The target is a DUF3168 domain-containing protein from Zavarzinia, and the sequence shown may be a single domain of it: MIDPVIARLKATAMPPLRLIEGMAELASLAGKQPRAMPAAYVVPLDERAEPAATTLRVRQRVTVTFGVIVIARNVSDLGRGGASLADLAPVREAVRAALLGWGEGDGVTDSPITFAGGQVLDADAGLVAWQDSFTTALYYQQS

Its site combines a helix (Met23 to Ser28), the following loop (Ala30 to Lys32) and several strands, which include Val43 to Arg48, Ile69, Ile71 and much of Val120 to Gln131.

The binder is a nanobody, numbered sequentially along its chain, and it starts as: DVQLVESGGGLVQPGGSLRLSCAASESSSNFIMDAWYRQGPGEQRELVAVIVGKSSIEYADSVKGRFTISRDNAKNMVYLLMSNLRPEDTAVYYCNRGIFNPWGQGTQVTVSS

The two are predicted to dock like this:
Amino acid sequence: MIDPVIARLKATAMPPLRLIEGMAELASLAGKQPRAMPAAYVVPLDERAEPAATTLRVRQRVTVTFGVIVIARNVSDLGRGGASLADLAPVREAVRAALLGWGEGDGVTDSPITFAGGQVLDADAGLVAWQDSFTTALYYQQS
Amino acid sequence: DVQLVESGGGLVQPGGSLRLSCAASESSSNFIMDAWYRQGPGEQRELVAVIVGKSSIEYADSVKGRFTISRDNAKNMVYLLMSNLRPEDTAVYYCNRGIFNPWGQGTQVTVSS
Repeated sequence: MIDPVIARLKATAMPPLRLIEGMAELASLAGKQPRAMPAAYVVPLDERAEPAATTLRVRQRVTVTFGVIVIARNVSDLGRGGASLADLAPVREAVRAALLGWGEGDGVTDSPITFAGGQVLDADAGLVAWQDSFTTALYYQQS
Repeated sequence: DVQLVESGGGLVQPGGSLRLSCAASESSSNFIMDAWYRQGPGEQRELVAVIVGKSSIEYADSVKGRFTISRDNAKNMVYLLMSNLRPEDTAVYYCNRGIFNPWGQGTQVTVSS
């Protein structure tokens, strides 16, 4: 379901995002900046299966957590001796607006996508990387 | 910043195997990405393998089926098991954790007949 989330963000969050990519592209930065910013990287984080509800046919709910990592340049605080996160807020709001409550109606997920938390991952020389985590559910079942 | 120390490189014949190790200076963190990279002579550093989150793994096409990345959280270690090595695998190998973390010294792998 990572690719459908990328497509959703491309359709609904550009602008303000200038680039939306996945896990391999994030890892391939190798310490360099994205070729366009603000950039978002959609990455799988975790799957946790609930116990199967029945023994007749296996059906289990899997809670899926994925991340949207935003990399942005923060030029507004360069002369004040600290990083400002104000430039991230509109980008993060656009991502939340695109994803909160989405997914189930289009058959991408088996529950609406919800916000799970956010944190700074890293900062360097006026760049910041911020991760927002989202949860949803998928049902895995016997055919 | 997390300091990462690579080890386990060496000289090996084509078809051989090596296991690279990466010791992290800090114990667990909430960070999501561990990766191995390599840089051949005159080349740019390229991704070899990555683990994201708990168990999402991707490999460069050139190493799929031959290399295995793994993690031991109890020991704060990341590994790269390399099998069926080829001369084009000759490079300095680096591990890294995170997006902006500084590079270590790397470990040299040389595959020659």

Every structure and outcome described here comes from computation rather than measurement. Each candidate is made from the best design so far and compared with it, and only improvements are carried forward.

What does V50S do in the binder's CDR2? Predicted affinity decreases sharply. Val50 rests against Ala27 of the target helix, whereas with serine the binder cannot be placed reliably. A small polar group probably suits this nonpolar spot poorly.

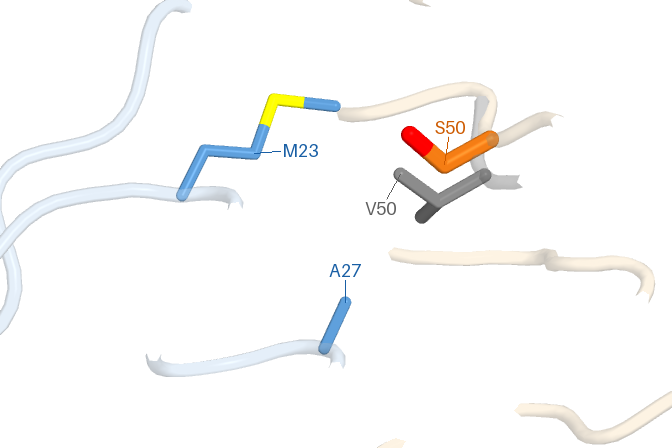
V50S is shown near target Met23 and Ala27, with the old side chain gray, the new one orange and the target's residues blue. Each close-up shows one of several predicted models, with close polar atoms joined by dashes; the description keeps to bonds found in a majority of the models.

How do N30D in CDR1 and G53K in CDR2 fare together? The candidate is predicted to bind more weakly. Binder Asn30 only grazes target Gln119, and aspartate finds no lasting partner. Lysine at position 53 turns a marginal contact with target Leu45 into a fuller one. These contacts do not explain the decline, and neither substitution can be blamed alone.

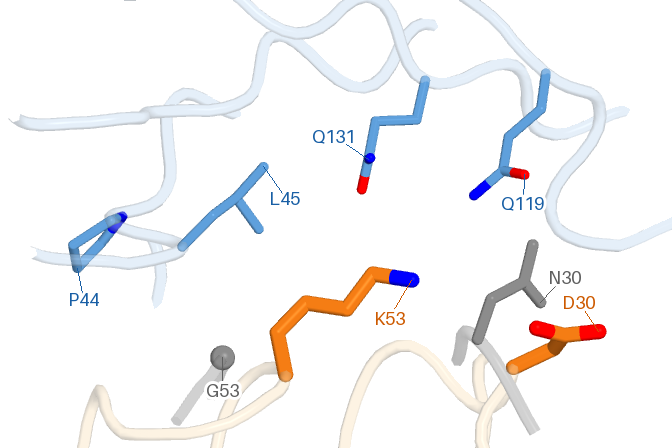
G53K and N30D appear with target Pro44, Leu45, Gln119 and Gln131.

What follows from F100N in CDR3? Predicted affinity is about unchanged. Binder Phe100 lies across target Asp122 to Asp124 and Leu127 to Ala129, and its backbone hydrogen-bonds to Asp122. Asparagine instead meets target Gln33 and Asp124, bonding to the latter through its backbone. The binder shifts and loses some nonpolar contacts, but its Ser28 and Asn30 gain hydrogen bonds to target Asp122, which may compensate. Phe100 stays.

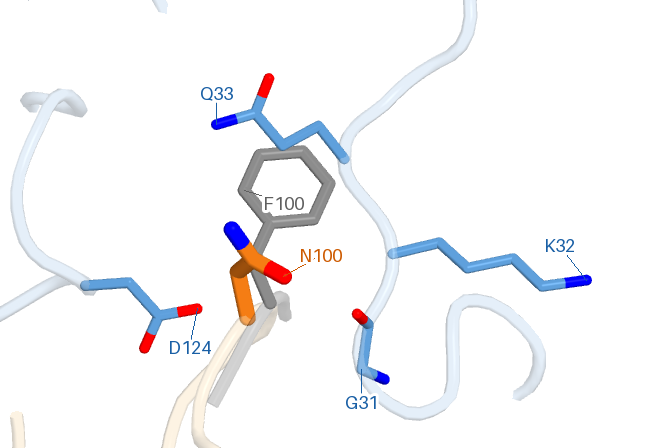
F100N is drawn with target Gly31, Lys32, Gln33 and Asp124, the old binder laid onto the new pose.

And F100L at the same position? The predicted effect is negative. Leucine keeps the backbone bond to target Asp122 and still touches Ala123 and Leu127, but no longer reaches Asp124, Val128 or Ala129. It seems to cover less of the same patch without the compensating shift seen with asparagine. A new hydrogen bond from binder Trp103 to the backbone of target Ala30 does not make up the difference.

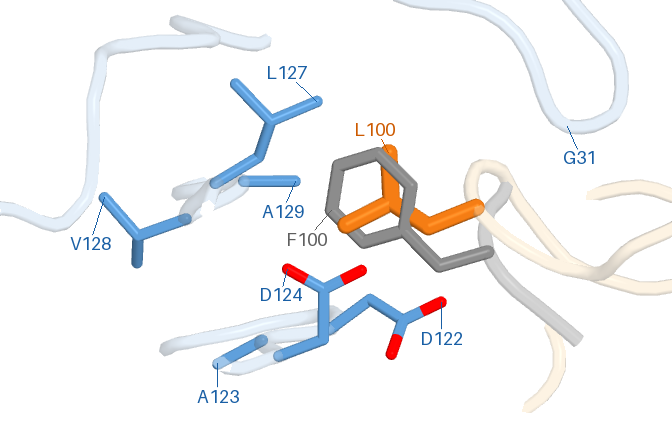
F100L is shown among target Gly31, Asp122 to Asp124 and Leu127 to Ala129.

What happens with F31N in CDR1? This candidate is predicted to bind more tightly and becomes the best design so far. Binder Phe31 touches target Leu121, while asparagine has no persistent contact, so the contacts do not account for the gain.

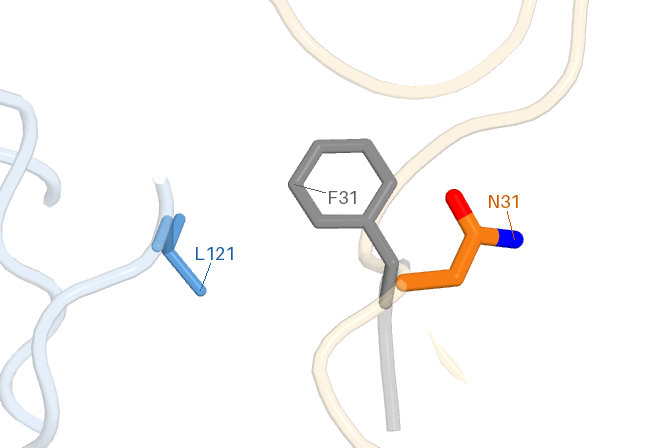
F31N appears beside target Leu121.

How does M33I, also in CDR1, compare? Predicted affinity decreases. Binder Met33 spans Leu26 and Ala27 of the target helix, but the shorter, branched isoleucine reaches only Leu26. Binder Ile32 also loses target Leu45, although binder Ile99 gains target Leu121. Methionine's length and flexibility probably fit the helix better.

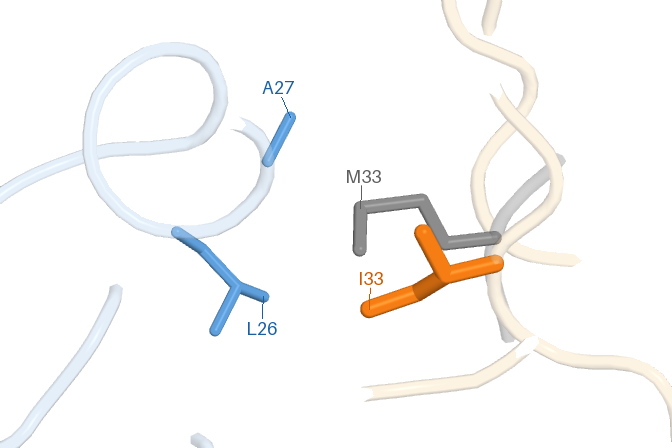
M33I is shown with target Leu26 and Ala27.

What is the effect of F100W in CDR3? Predicted affinity increases, and the substitution is carried forward alongside F31N. In the preceding design, binder Phe100 touches target Asp122, Asp124, Leu127 and Ala129. Tryptophan keeps these and the backbone bond to Asp122, adds target Gly31, Ile71, Ala123 and Val128, and hydrogen-bonds to the backbone of target Lys32. Its larger ring system, with an NH donor that phenylalanine lacks, appears to bridge the target's strands and loop, outweighing a lost contact between binder Val50 and target Met23.

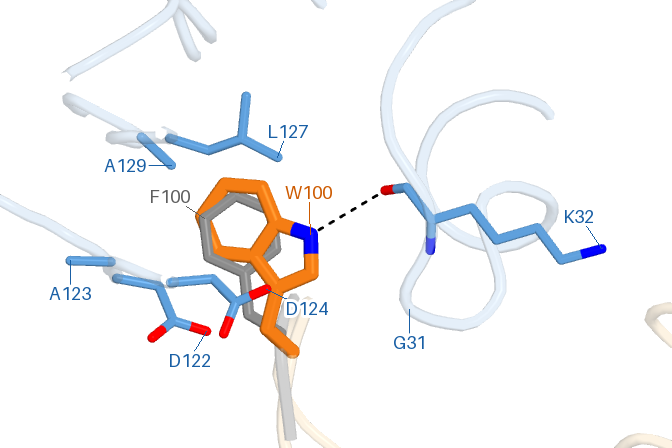
F100W is drawn with target Gly31, Lys32, Asp122 to Asp124, Leu127 and Ala129.

What does M33R do in CDR1? The predicted effect is strongly negative. Where methionine lies against target Leu26 and Ala27, arginine leaves the complex with no dependable arrangement. It is long and flexible too, but its charge is likely costly against these nonpolar residues.

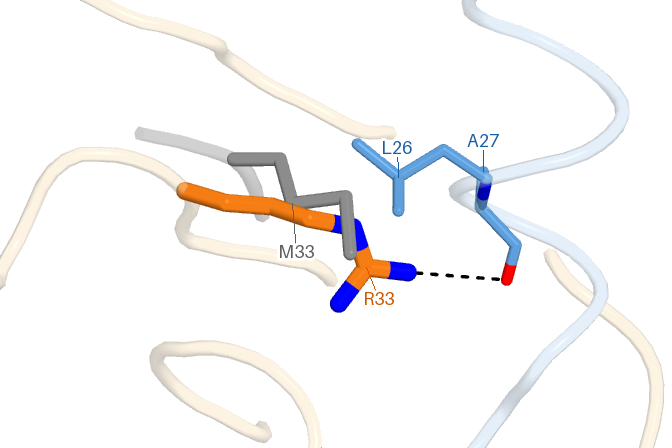
M33R appears with target Leu26 and Ala27.

How does the charge reversal E58K fare in CDR2? The candidate is predicted to bind about as tightly as before, and Glu58 is retained. Both side chains touch target Met23, and lysine also reaches Ala24. The contact may depend on the hydrocarbon stem they share more than on either charge.

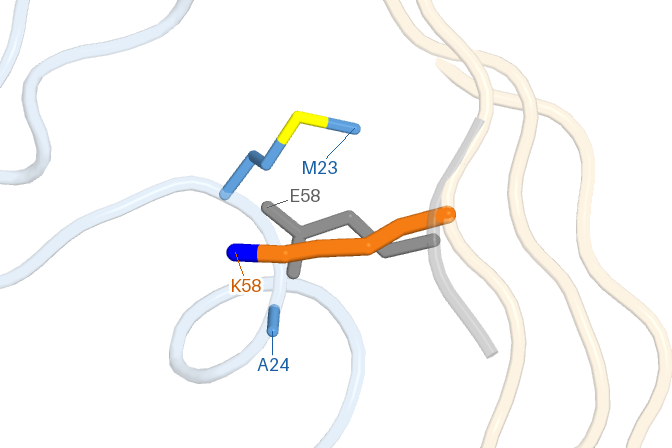
E58K is shown beside target Met23 and Ala24.

What comes of I99Y in CDR3? The nanobody is predicted to bind much more weakly. Its Ile99 sits against target Leu26 and uses its backbone to hydrogen-bond with target Gly31 and Asp122. Tyrosine only brushes these residues and Leu121. Next door, binder Trp100 loses its hydrogen bonds to target Lys32 and Asp122 and its contact with Ala123, suggesting that the bulky ring unseats this part of CDR3.

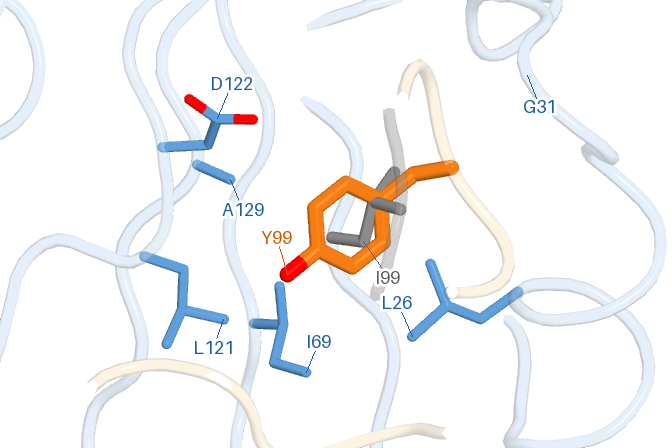
I99Y is drawn among target Leu26, Gly31, Ile69, Leu121, Asp122 and Ala129.

What about V50L in CDR2? The predicted effect is roughly neutral, so Val50 stays. Leucine preserves the contact with target Ala27 and adds Met23. Taken with the serine result, this suggests that nonpolar character matters here more than extra reach.

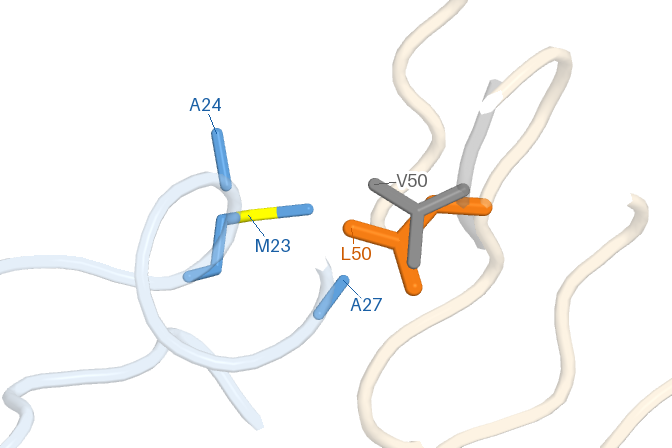
V50L appears with target Met23, Ala24 and Ala27.

How does the design respond to W100S in CDR3? Predicted affinity decreases greatly. Tryptophan's broad coverage of the strands and loop shrinks to contact and hydrogen bonds with target Asp124 alone. The binder shifts: its Ser28 gains a hydrogen bond to target Asp122, but its Ile32 leaves target Ile69 and its Lys54 loses its links to target Leu45 and Asp46. The new polar bonds apparently cannot replace what the large ring supplies.

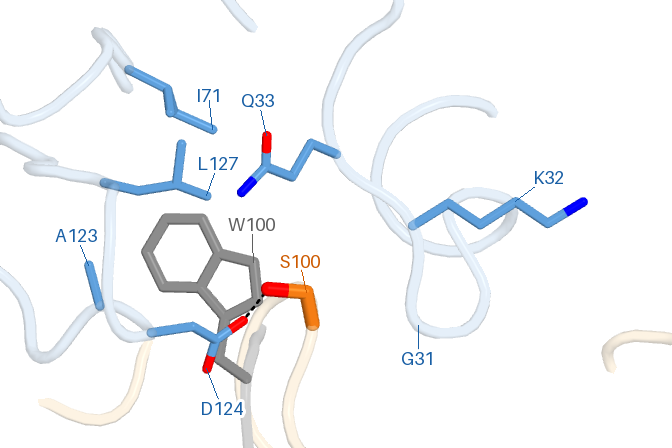
W100S is shown with target Gly31 to Gln33, Ile71, Ala123, Asp124 and Leu127, the old binder laid onto the new pose.

And to W100R? The candidate is predicted to bind far more weakly. Arginine could in principle pair with target Asp122 or Asp124, yet it merely skims them, along with Ala30 and Gly31. Tryptophan's hydrogen bonds are gone, and binder Lys54 loses contact with target Asp46. Size and complementary charge seem a poor substitute for a flat ring lying across this partly nonpolar patch.

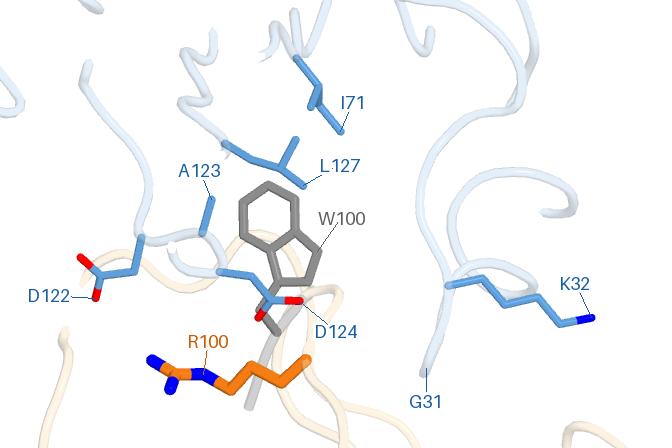
W100R is drawn with target Gly31, Lys32, Ile71, Asp122 to Asp124 and Leu127.

What does S29G do in CDR1? Predicted affinity stays about level, and the substitution is not kept. Neither serine nor glycine engages the target consistently, which fits a position outside the interface.

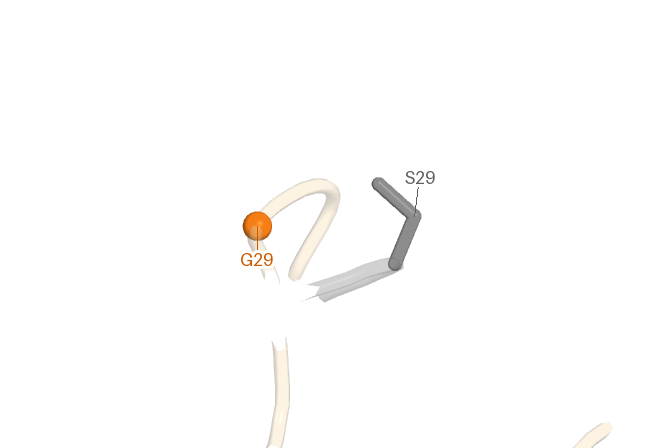
S29G is shown with the old binder laid onto the new pose and no target residue near enough to draw.

How do V52I and S56F fare together in CDR2? The predicted effect is positive, and both join the best design so far. Isoleucine keeps valine's contacts with target Met23 and Val43 and adds Pro44. Phenylalanine keeps serine's contacts with target Met23 and Pro44 and extends along Leu45, Asp46 and Glu47. The larger nonpolar side chains plausibly fill more space between helix and strand, though their contributions cannot be separated.

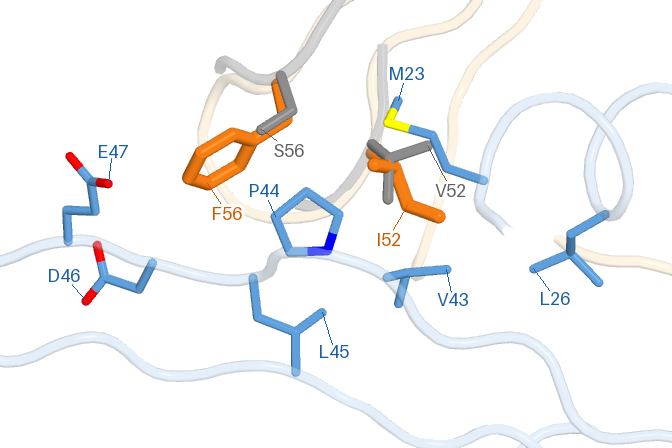
S56F and V52I appear with target Met23, Leu26 and Val43 to Glu47.

What follows from I52W in CDR2? Predicted affinity decreases steeply. Tryptophan still touches target Met23 and Val43, but trades Pro44 for Leu26 and Ile69. Meanwhile binder Ile32 loses target Leu45 and Ile69, and binder Met33 loses target Leu26. The ring appears to win its new contacts by crowding out its neighbors.

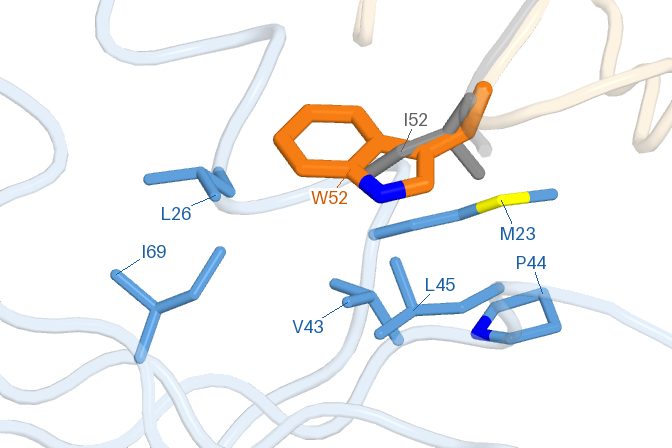
I52W is drawn among target Met23, Leu26, Val43 to Leu45 and Ile69.

What is the effect of K54P in CDR2? This candidate is predicted to bind more weakly. Binder Lys54 touches target Asp46 and forms a backbone-to-backbone hydrogen bond with Leu45, though it lies near the like charge of target Arg48. Proline removes that charge but only rests against Leu45, without the bond. Binder Ile32 and Ile52 also lose target Leu45 and Pro44, respectively. Proline's rigid backbone and missing NH probably disrupt the pairing with the strand.

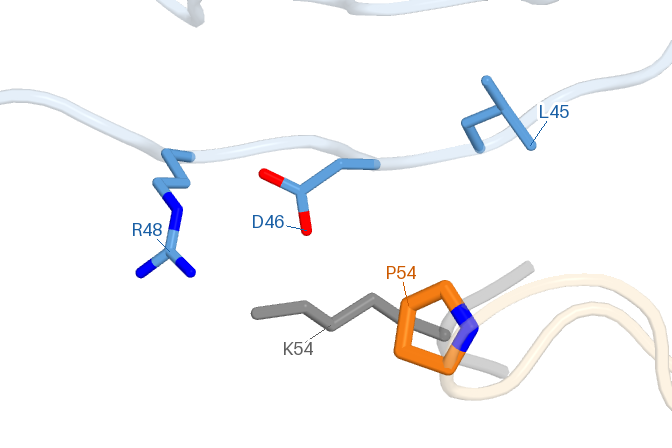
K54P is shown with target Leu45, Asp46 and Arg48.

The best design overall carries F31N, V52I, S56F and F100W. Its interface is modelled with confidence, and it is predicted to bind much more tightly than the starting nanobody. Its sequence is: DVQLVESGGGLVQPGGSLRLSCAASESSSNNIMDAWYRQGPGEQRELVAVIIGKSFIEYADSVKGRFTISRDNAKNMVYLLMSNLRPEDTAVYYCNRGIWNPWGQGTQVTVSS

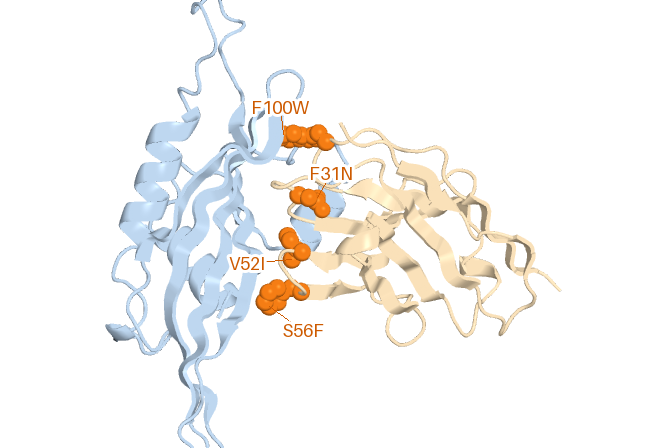
The whole final complex shows the target in pale blue and the binder in pale orange, with side chains that differ from the start as orange spheres.

Against this target, the predictions favor tryptophan at binder position 100, spanning the strands and loop, with isoleucine beside it at 99. Facing the target helix, they favor methionine at 33 and valine or leucine at 50, supported by framework Tyr37, Leu47 and Trp103 and by Ile32 on the target's strands, all left unvaried. Along target Val43 to Glu47, they favor the binder pair Ile52 and Phe56, plus a residue at 54 whose backbone can bond to target Leu45. Binder position 31 does better with asparagine than phenylalanine, while 29 and 58 tolerate the substitutions tried.

The predictions argue against serine at 50, arginine or isoleucine at 33, oversized rings at 52 and 99, proline at 54, the N30D and G53K pair, and giving up Trp100 for a small or charged side chain.